# Designing a minibinder against signal peptidase I

The starting design is a 91-residue minibinder that rests its second and third helices against signal peptidase I and extends a C-terminal loop along the target's strands.

Target sequence: MEITPVKMLDLPQIMAIEKSGFSEAEAGSEAAYRERIEKLADTFLVARDGAVVLGFIVGPAVGARYIEDEMFVETPTNLPRGGHQLVFTLAVSPLARHQQIGSQLLTALAEKAQADGRTSMALTCLERLIPFYERNGFINQGVANSEHAGENWYNLEKVWD

Starting design: MMSYEELVEELRELLRKMPGASLEEALKAIRKAMKEVQKAMKENPFSKEEEKYVFELIELLLEIAAEMSKRADEEEEGNEDDWYYYVRARQ

The two are predicted to dock like this:
């Protein structure tokens, strides 16, 4: 298993993982993921076993500290350095059982963000996922300013020294 | 070097055989197929229409394998920590 930048040839496996983990209403479109591969390549990481995708993490590096709804309408451009790392999606393949892929992807993106001078990493998640992110060093910042899918979303943030 | 037609036929044959295979056999076959897809598309670029169809076949293969994997987990009452942890993306 290794973690590498995304390749366009990963797209069909990314779409399969996306569809397996999210409802049709929640899942990002193929067009959205093509755009993310093109615009966010530097911050789009894939865990792989050779040609097989085991999971991925993607999000922009921006001036805003927390995710905003507008970022899903128009994909931000990555800051070359500084700012804050956001996470749009962290997803693990059903084929990648018991390998801690999610935690390894979070660590890899956090390490890259630190190397690029970003000062924090942030995401929104459902309440049931808060314990997972807390085990990965995130701190619950409370209910997010989002009403996506009629759910309560929580801001989680990891800050490093 | 595998042509587009040869690759499609191989992927379609795998789709036909996969429901009758064990999960381990299916995963091994998928790993081989993905390596062949990467090589073929790199060495012999496909049209947009050809690429789209190959991607659709790959997506179907992986959706079937994901269902096979999920059913195996349910039978084992396996650990949920590794694959249920998602940050939801919005469209």

On the binder's helices, Phe55 covers target Leu9, Leu11 and Pro12, while Arg31 and Glu59 form salt bridges with target Asp49 and Lys19. All structures and binding outcomes here come from computation, not measurement.

Each trial is compared with the parent sequence, the best design up to that point. Replaced residues always belong to the binder.

## Trial 1

Q: In helix 2, Met34 contacts target Gln13, Ala51 and Val52. In helix 3, Leu62 meets target Gln13 and Ala16, and loop residue Asp81 grazes target Arg135. Should we worry about p.Met34Arg, p.Leu62Ile and p.Asp81Gln?

A: Yes, binding is predicted to worsen sharply. No reliable pose emerges. Arginine may suit Met34's largely nonpolar site poorly, but no replacement is isolated.

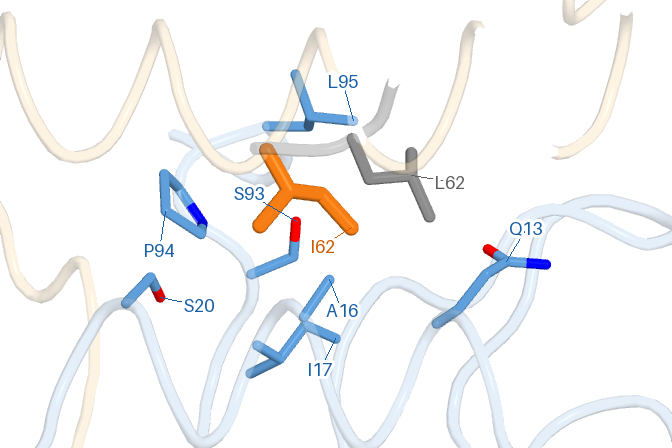
Binder p.Leu62Ile near target Gln13, Ala16 and Leu95, with the old side chain gray, the new one orange and target residues blue. Here and below, any dashes link polar atoms that lie close in one sampled model; the text counts only contacts that most of the models share.

## Trial 2

Q: Phe55 covers the target's Leu9 patch, and Glu76 pairs with target Arg97. Tyr85 contacts target Phe132, while Val87 sits against target Thr89, Leu90, Leu123 and Tyr133. Which way do p.Phe55Val, p.Glu76Lys, p.Tyr85His and p.Val87Phe shift affinity?

A: Downward; predicted affinity drops steeply. The binder's placement becomes uncertain. Valine offers less nonpolar surface and lysine could repel Arg97, so either may contribute.

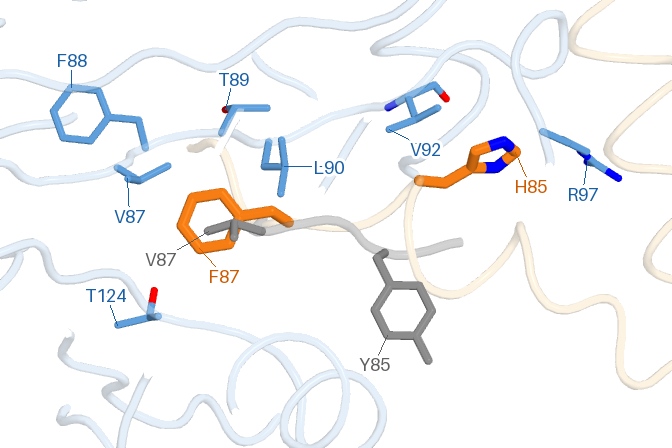
Binder p.Val87Phe and p.Tyr85His near target Phe88, Thr89 and Leu90.

## Trial 3

Q: Along helix 3, Glu51 and Ala65 skim target Arg34 and Leu95, respectively. Ser69 hydrogen-bonds to the target's Pro94 backbone, and Glu76 pairs with target Arg97. What happens with p.Glu51Gln, p.Ala65Val, p.Ser69Glu and p.Glu76Asp?

A: Predicted binding gets much weaker, with no dependable pose. Larger side chains at 65 and 69 may crowd the target's Pro94 loop.

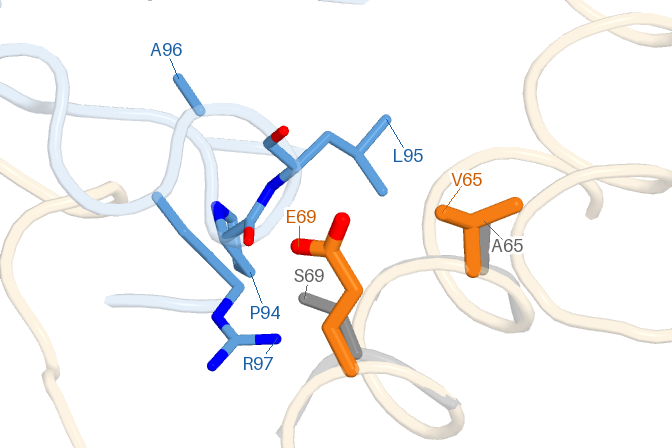
Binder p.Ser69Glu and p.Ala65Val, overlaid on the parent's pose near target Pro94 and Leu95.

## Trial 4

Q: Met34 lies against target Gln13, Ala51 and Val52, Tyr85 meets target Phe132, and terminal Gln91 brushes target Glu26 to Gly28 and Phe72. Is the variant with p.Met34Ala, p.Tyr85Arg and p.Gln91Asn an improvement?

A: No, it is predicted to be a large step backward. The complex is poorly defined, perhaps because both methionine and tyrosine give up nonpolar contact.

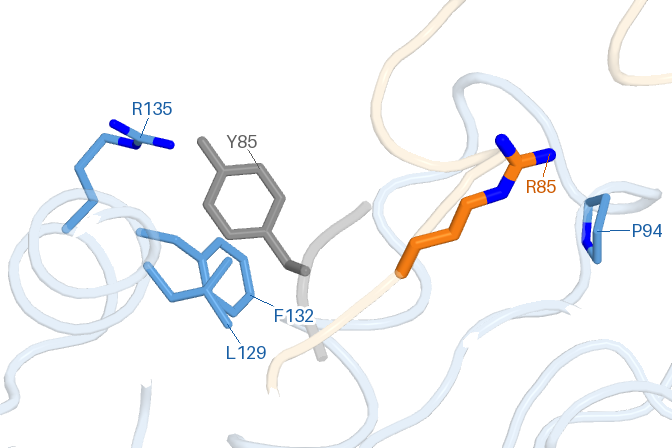
Binder p.Tyr85Arg, overlaid on the parent's pose near target Phe132 and Arg135.

## Trial 5

Q: Arg31 pairs with target Asp49, and Asp82 hydrogen-bonds to the target backbone at Gln99 and Gln100. Tyr86 contacts target Gly21 and Phe22, and Arg88 meets target Trp153. Do p.Arg31Ile, p.Asp82His, p.Tyr86Phe and p.Arg88Tyr improve affinity?

A: No, computed affinity falls heavily, and no convincing arrangement appears. Isoleucine cannot form a salt bridge, and histidine may not reproduce aspartate's hydrogen bonds.

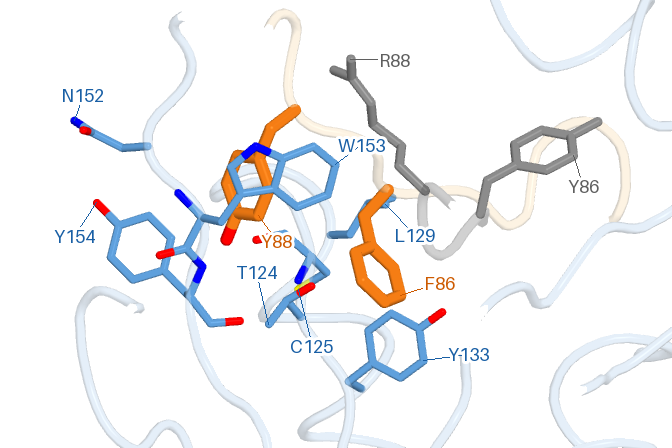
Binder p.Tyr86Phe and p.Arg88Tyr, overlaid on the parent's pose near target Tyr133 and Trp153.

## Trial 6

Q: Tyr85 contacts target Phe132, and Val87 makes a backbone hydrogen bond with target Leu90. Arg90 pairs with target Asp69 amid Phe72, Ser146 and His148. Might p.Tyr85Met, p.Val87Thr and p.Arg90Val wreck binding?

A: No, predicted binding stays about the same. Met85 reaches target Gly21, Phe22 and Ala91, Thr87 hydrogen-bonds to the target's Thr124 backbone, and Val90 only grazes target Phe72. The loop seems able to trade contacts.

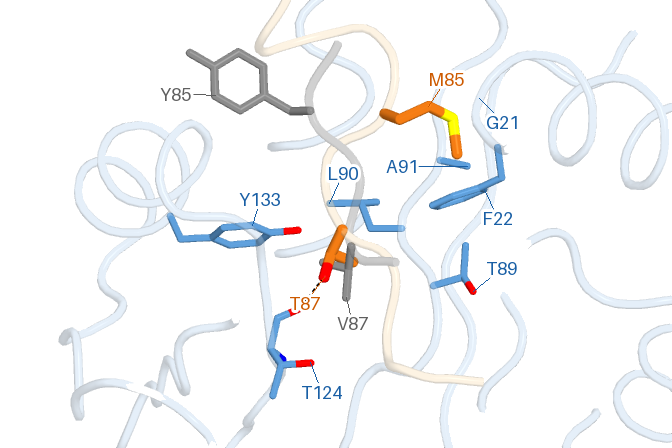
Binder p.Val87Thr and p.Tyr85Met near target Phe22, Leu90 and Thr124.

## Trial 7

Q: Ala72, in helix 3, makes only glancing contact with target Arg97. In which direction does p.Ala72Glu move affinity?

A: Downward; affinity likely drops. Glu72 forms a salt bridge with Arg97, and the binder gains contacts with target Leu95. However, Arg31 loses target Asp49 and Ser69 loses target Pro94. In this parent sequence, the rearrangement apparently costs more than it brings.

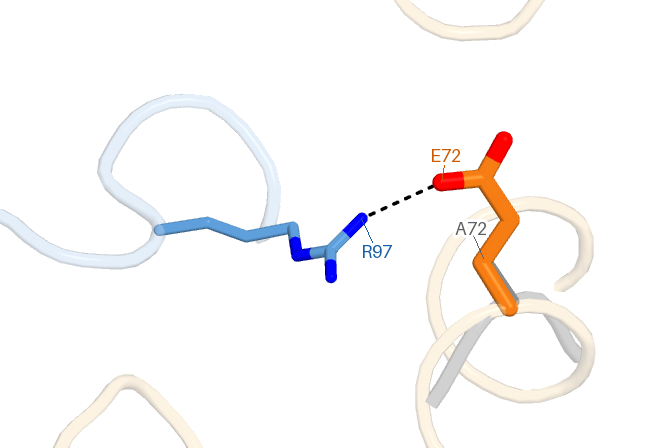
Binder p.Ala72Glu beside target Arg97, with the parent overlaid on the new pose.

## Trial 8

Q: Asp73 pairs with target Arg97, Asn79 skims target His98, and Arg90 bridges to target Asp69. What follows from p.Asp73Glu, p.Asn79Asp and p.Arg90Phe?

A: Binding is predicted to weaken, and the pose is unresolved. Losing Arg90's charge seems an insufficient explanation, since trial 6 tolerates that loss. The cause remains open.

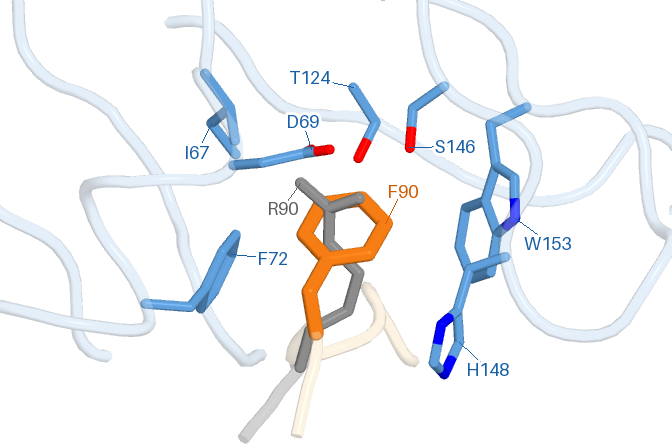
Binder p.Arg90Phe near target Asp69, Phe72 and His148.

## Trial 9

Q: Glu76, late in helix 3, forms a salt bridge with target Arg97. Does p.Glu76Pro improve on the parent sequence?

A: No, the prediction is a major setback, without a trustworthy pose. Proline removes the charge and lacks the backbone NH that helices use for hydrogen bonding. Either could matter. The lysine and aspartate variants also fare badly, though they carry other replacements.

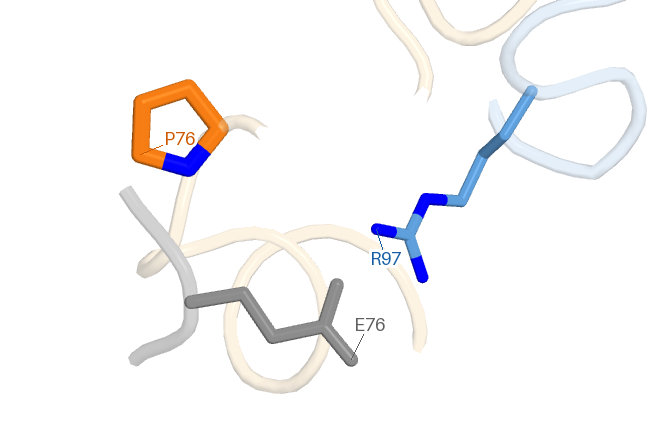
Binder p.Glu76Pro, overlaid on the parent's pose beside target Arg97.

## Trial 10

Q: Asp73 pairs with target Arg97, Tyr84 brushes target Leu129, and Val87 lies along target Thr89 and Leu90. Do p.Asp73Met, p.Tyr84Met and p.Val87Tyr raise affinity?

A: Yes, predicted affinity improves, and this becomes the parent sequence. Tyr87 now meets target Phe22, and Ala65 settles against target Leu95. Neither methionine holds a persistent target contact. Aromatic packing may help, but the credit cannot be divided, and the Phe87 variant in trial 2 shows that a ring is no guarantee.

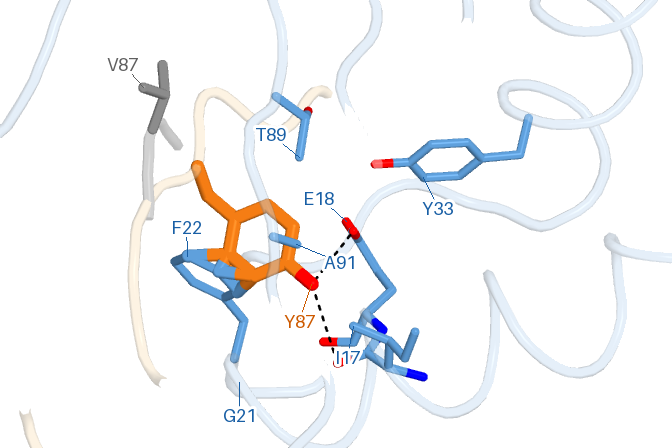
Binder p.Val87Tyr near target Ile17, Phe22 and Tyr33.

## Trial 11

Q: In the current parent sequence, Gln38 of helix 2 contacts target Leu9, and Ala72 has no stable partner. Arg90 meets target Phe72, and Gln91 skims target Glu26 and Ala27. Should p.Gln38Glu, p.Ala72Glu, p.Arg90Leu and p.Gln91Asn worry us?

A: No, they are predicted to enhance binding, and all are carried forward. Glu38 keeps Leu9 and adds a salt bridge with target Lys7, a plausible source of the gain. Glu72 and Asn91 touch the target only lightly, and Leu90 has no consistent contact. Since p.Ala72Glu alone is unfavorable in trial 7, it is either outweighed here or dependent on context.

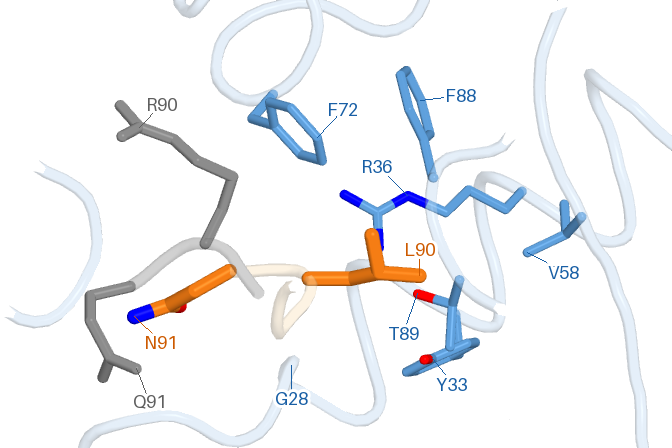
Binder p.Arg90Leu and p.Gln91Asn near target Gly28, Arg36 and Phe72.

## Trial 12

Q: Loop residue Ala89 rests against target Glu26 and Ala27, and its backbone hydrogen-bonds to target His148. Which way does p.Ala89Ser shift affinity?

A: Downward; computed affinity drops. Ser89 only brushes those residues, and Asp82 loses its hydrogen bonds to the target's Gln99 and Gln100 backbone. The added hydroxyl may unseat the loop.

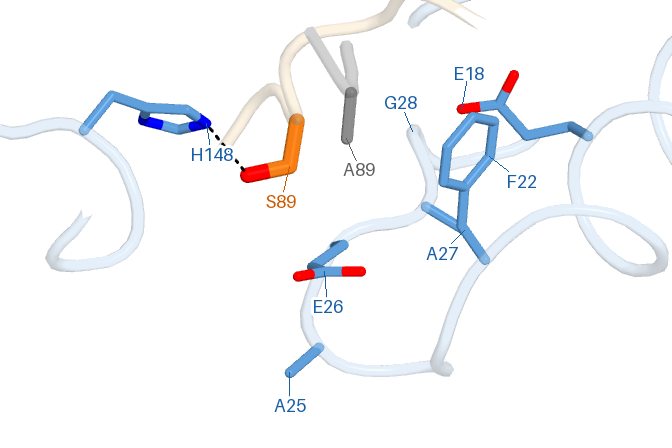
Binder p.Ala89Ser near target Glu26, Ala27 and His148.

## Trial 13

Q: Glu63, in helix 3, contacts target Ala16. What happens to binding with p.Glu63Leu?

A: It is predicted to improve, giving a new parent sequence. Leu63 keeps Ala16 and also reaches target Lys19. Leucine probably suits alanine's methyl group and lysine's hydrocarbon stem better than a carboxylate does, while Glu59 remains available for the lysine's charge.

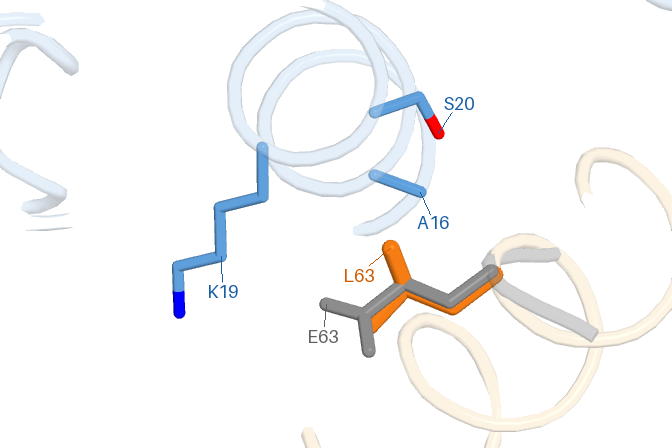
Binder p.Glu63Leu near target Ala16, Lys19 and Ser20.

## Trial 14

Q: Met34 now lies against target Ala51. Is p.Met34Ala alone an improvement?

A: No, it is a large predicted step backward, and the binder finds no well-defined position. Methionine probably fills space at the interface or supports the binder's helices. This fits the poor results of both earlier variants that replace Met34.

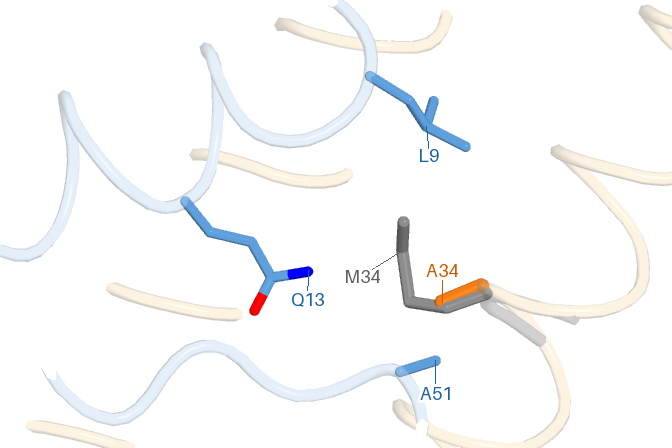
Binder p.Met34Ala, overlaid on the parent's pose near target Leu9, Gln13 and Ala51.

## Trial 15

Q: Ala66, in helix 3, sits against target Pro94. Does p.Ala66Asp improve affinity?

A: No, modelled affinity drops sharply. Asp66 still meets Pro94, but Glu59 loses target Pro12 and Met15, and Leu63 loses target Lys19. A larger, charged group against the proline ring likely displaces the helix.

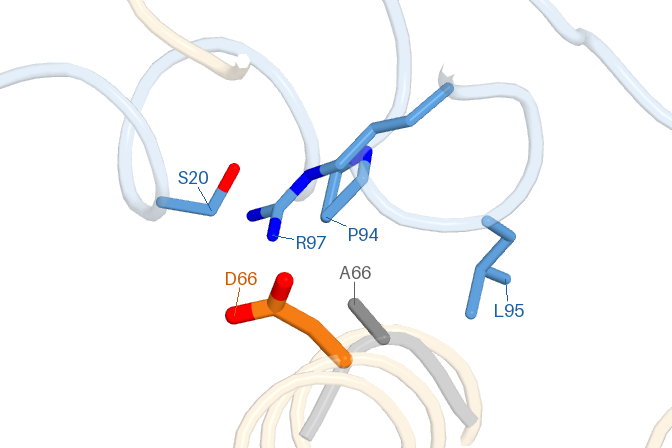
Binder p.Ala66Asp near target Ser20, Pro94 and Leu95.

## Trial 16

Q: Glu38 and Glu59 pair with target Lys7 and Lys19, respectively. Ser69 hydrogen-bonds to target Pro94 and Arg97, and Asp82 to the target's Gln100 backbone. Are p.Glu38Arg, p.Glu59Gly, p.Ser69Asn and p.Asp82Tyr cause for concern?

A: Yes, binding is predicted to worsen greatly, with no credible pose. Both lysines lose their acidic partners, and glycine may loosen helix 3, but individual effects cannot be separated.

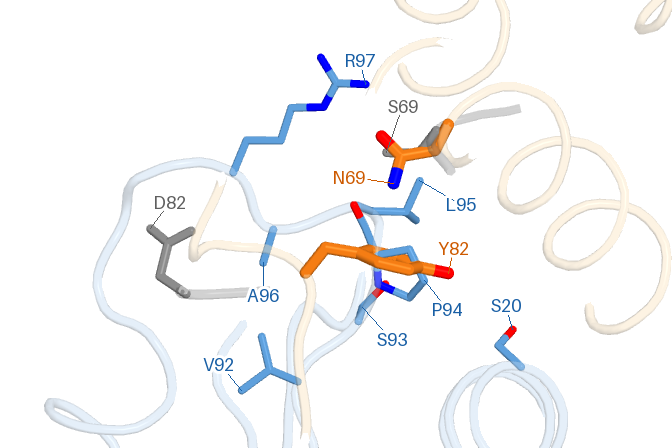
Binder p.Asp82Tyr and p.Ser69Asn, overlaid on the parent's pose near target Pro94 and Arg97.

## Trial 17

Q: Val37, in helix 2, just reaches target Leu9. In which direction does p.Val37Phe move affinity?

A: Neither; affinity is likely about unchanged, and the parent sequence stays. Phe37 contacts Leu9 more fully, and Met34 gains target Gln13 and Val52. However, Glu51 loses its salt bridge with target Arg34, and Ser69 loses target Leu95. These shifts may cancel.

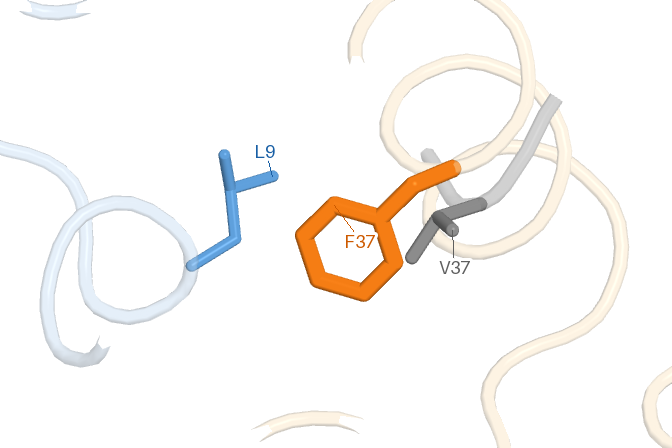
Binder p.Val37Phe beside target Leu9.

## What this target wants from a binder

The best design comes from trial 13 and is predicted to bind far better than the start, with a confidently modelled interface. It carries p.Gln38Glu, p.Glu63Leu, p.Ala72Glu, p.Asp73Met, p.Tyr84Met, p.Val87Tyr, p.Arg90Leu and p.Gln91Asn.

Final design: MMSYEELVEELRELLRKMPGASLEEALKAIRKAMKEVEKAMKENPFSKEEEKYVFELIELLLLIAAEMSKREMEEEEGNEDDWMYYYRALN

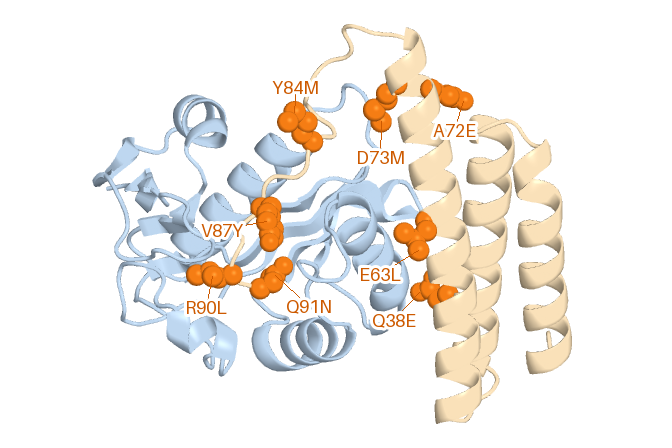
The final complex, with the target pale blue, the binder pale orange and side chains that differ from the start as orange spheres.

The predictions favor nonpolar side chains on the binder's helices: Met34 against target Ala51, Phe55 over target Leu9, Leu11 and Pro12, and Leu63 against target Ala16 and Lys19. Beside target Pro94 they favor small residues, Ala66 and the hydrogen-bonding Ser69.

Complementary charges surround these contacts. Binder Arg31 pairs with target Asp49, Glu38 with Lys7, Glu51 with Arg34, Glu59 with Lys19, and both Glu72 and Glu76 with Arg97. The binder's loop is more adaptable, but the favored version keeps Asp82 at the target's Gln100 backbone, Tyr87 against target Phe22, and alanine at 89.

Single replacements support Met34, Leu63, Ala66, Glu76 and Ala89, while the other preferences rest on grouped replacements or modelled contacts. The predictions argue against trimming Met34, placing aspartate at 66, proline at 76 or serine at 89, and adding a contact at the expense of existing ones.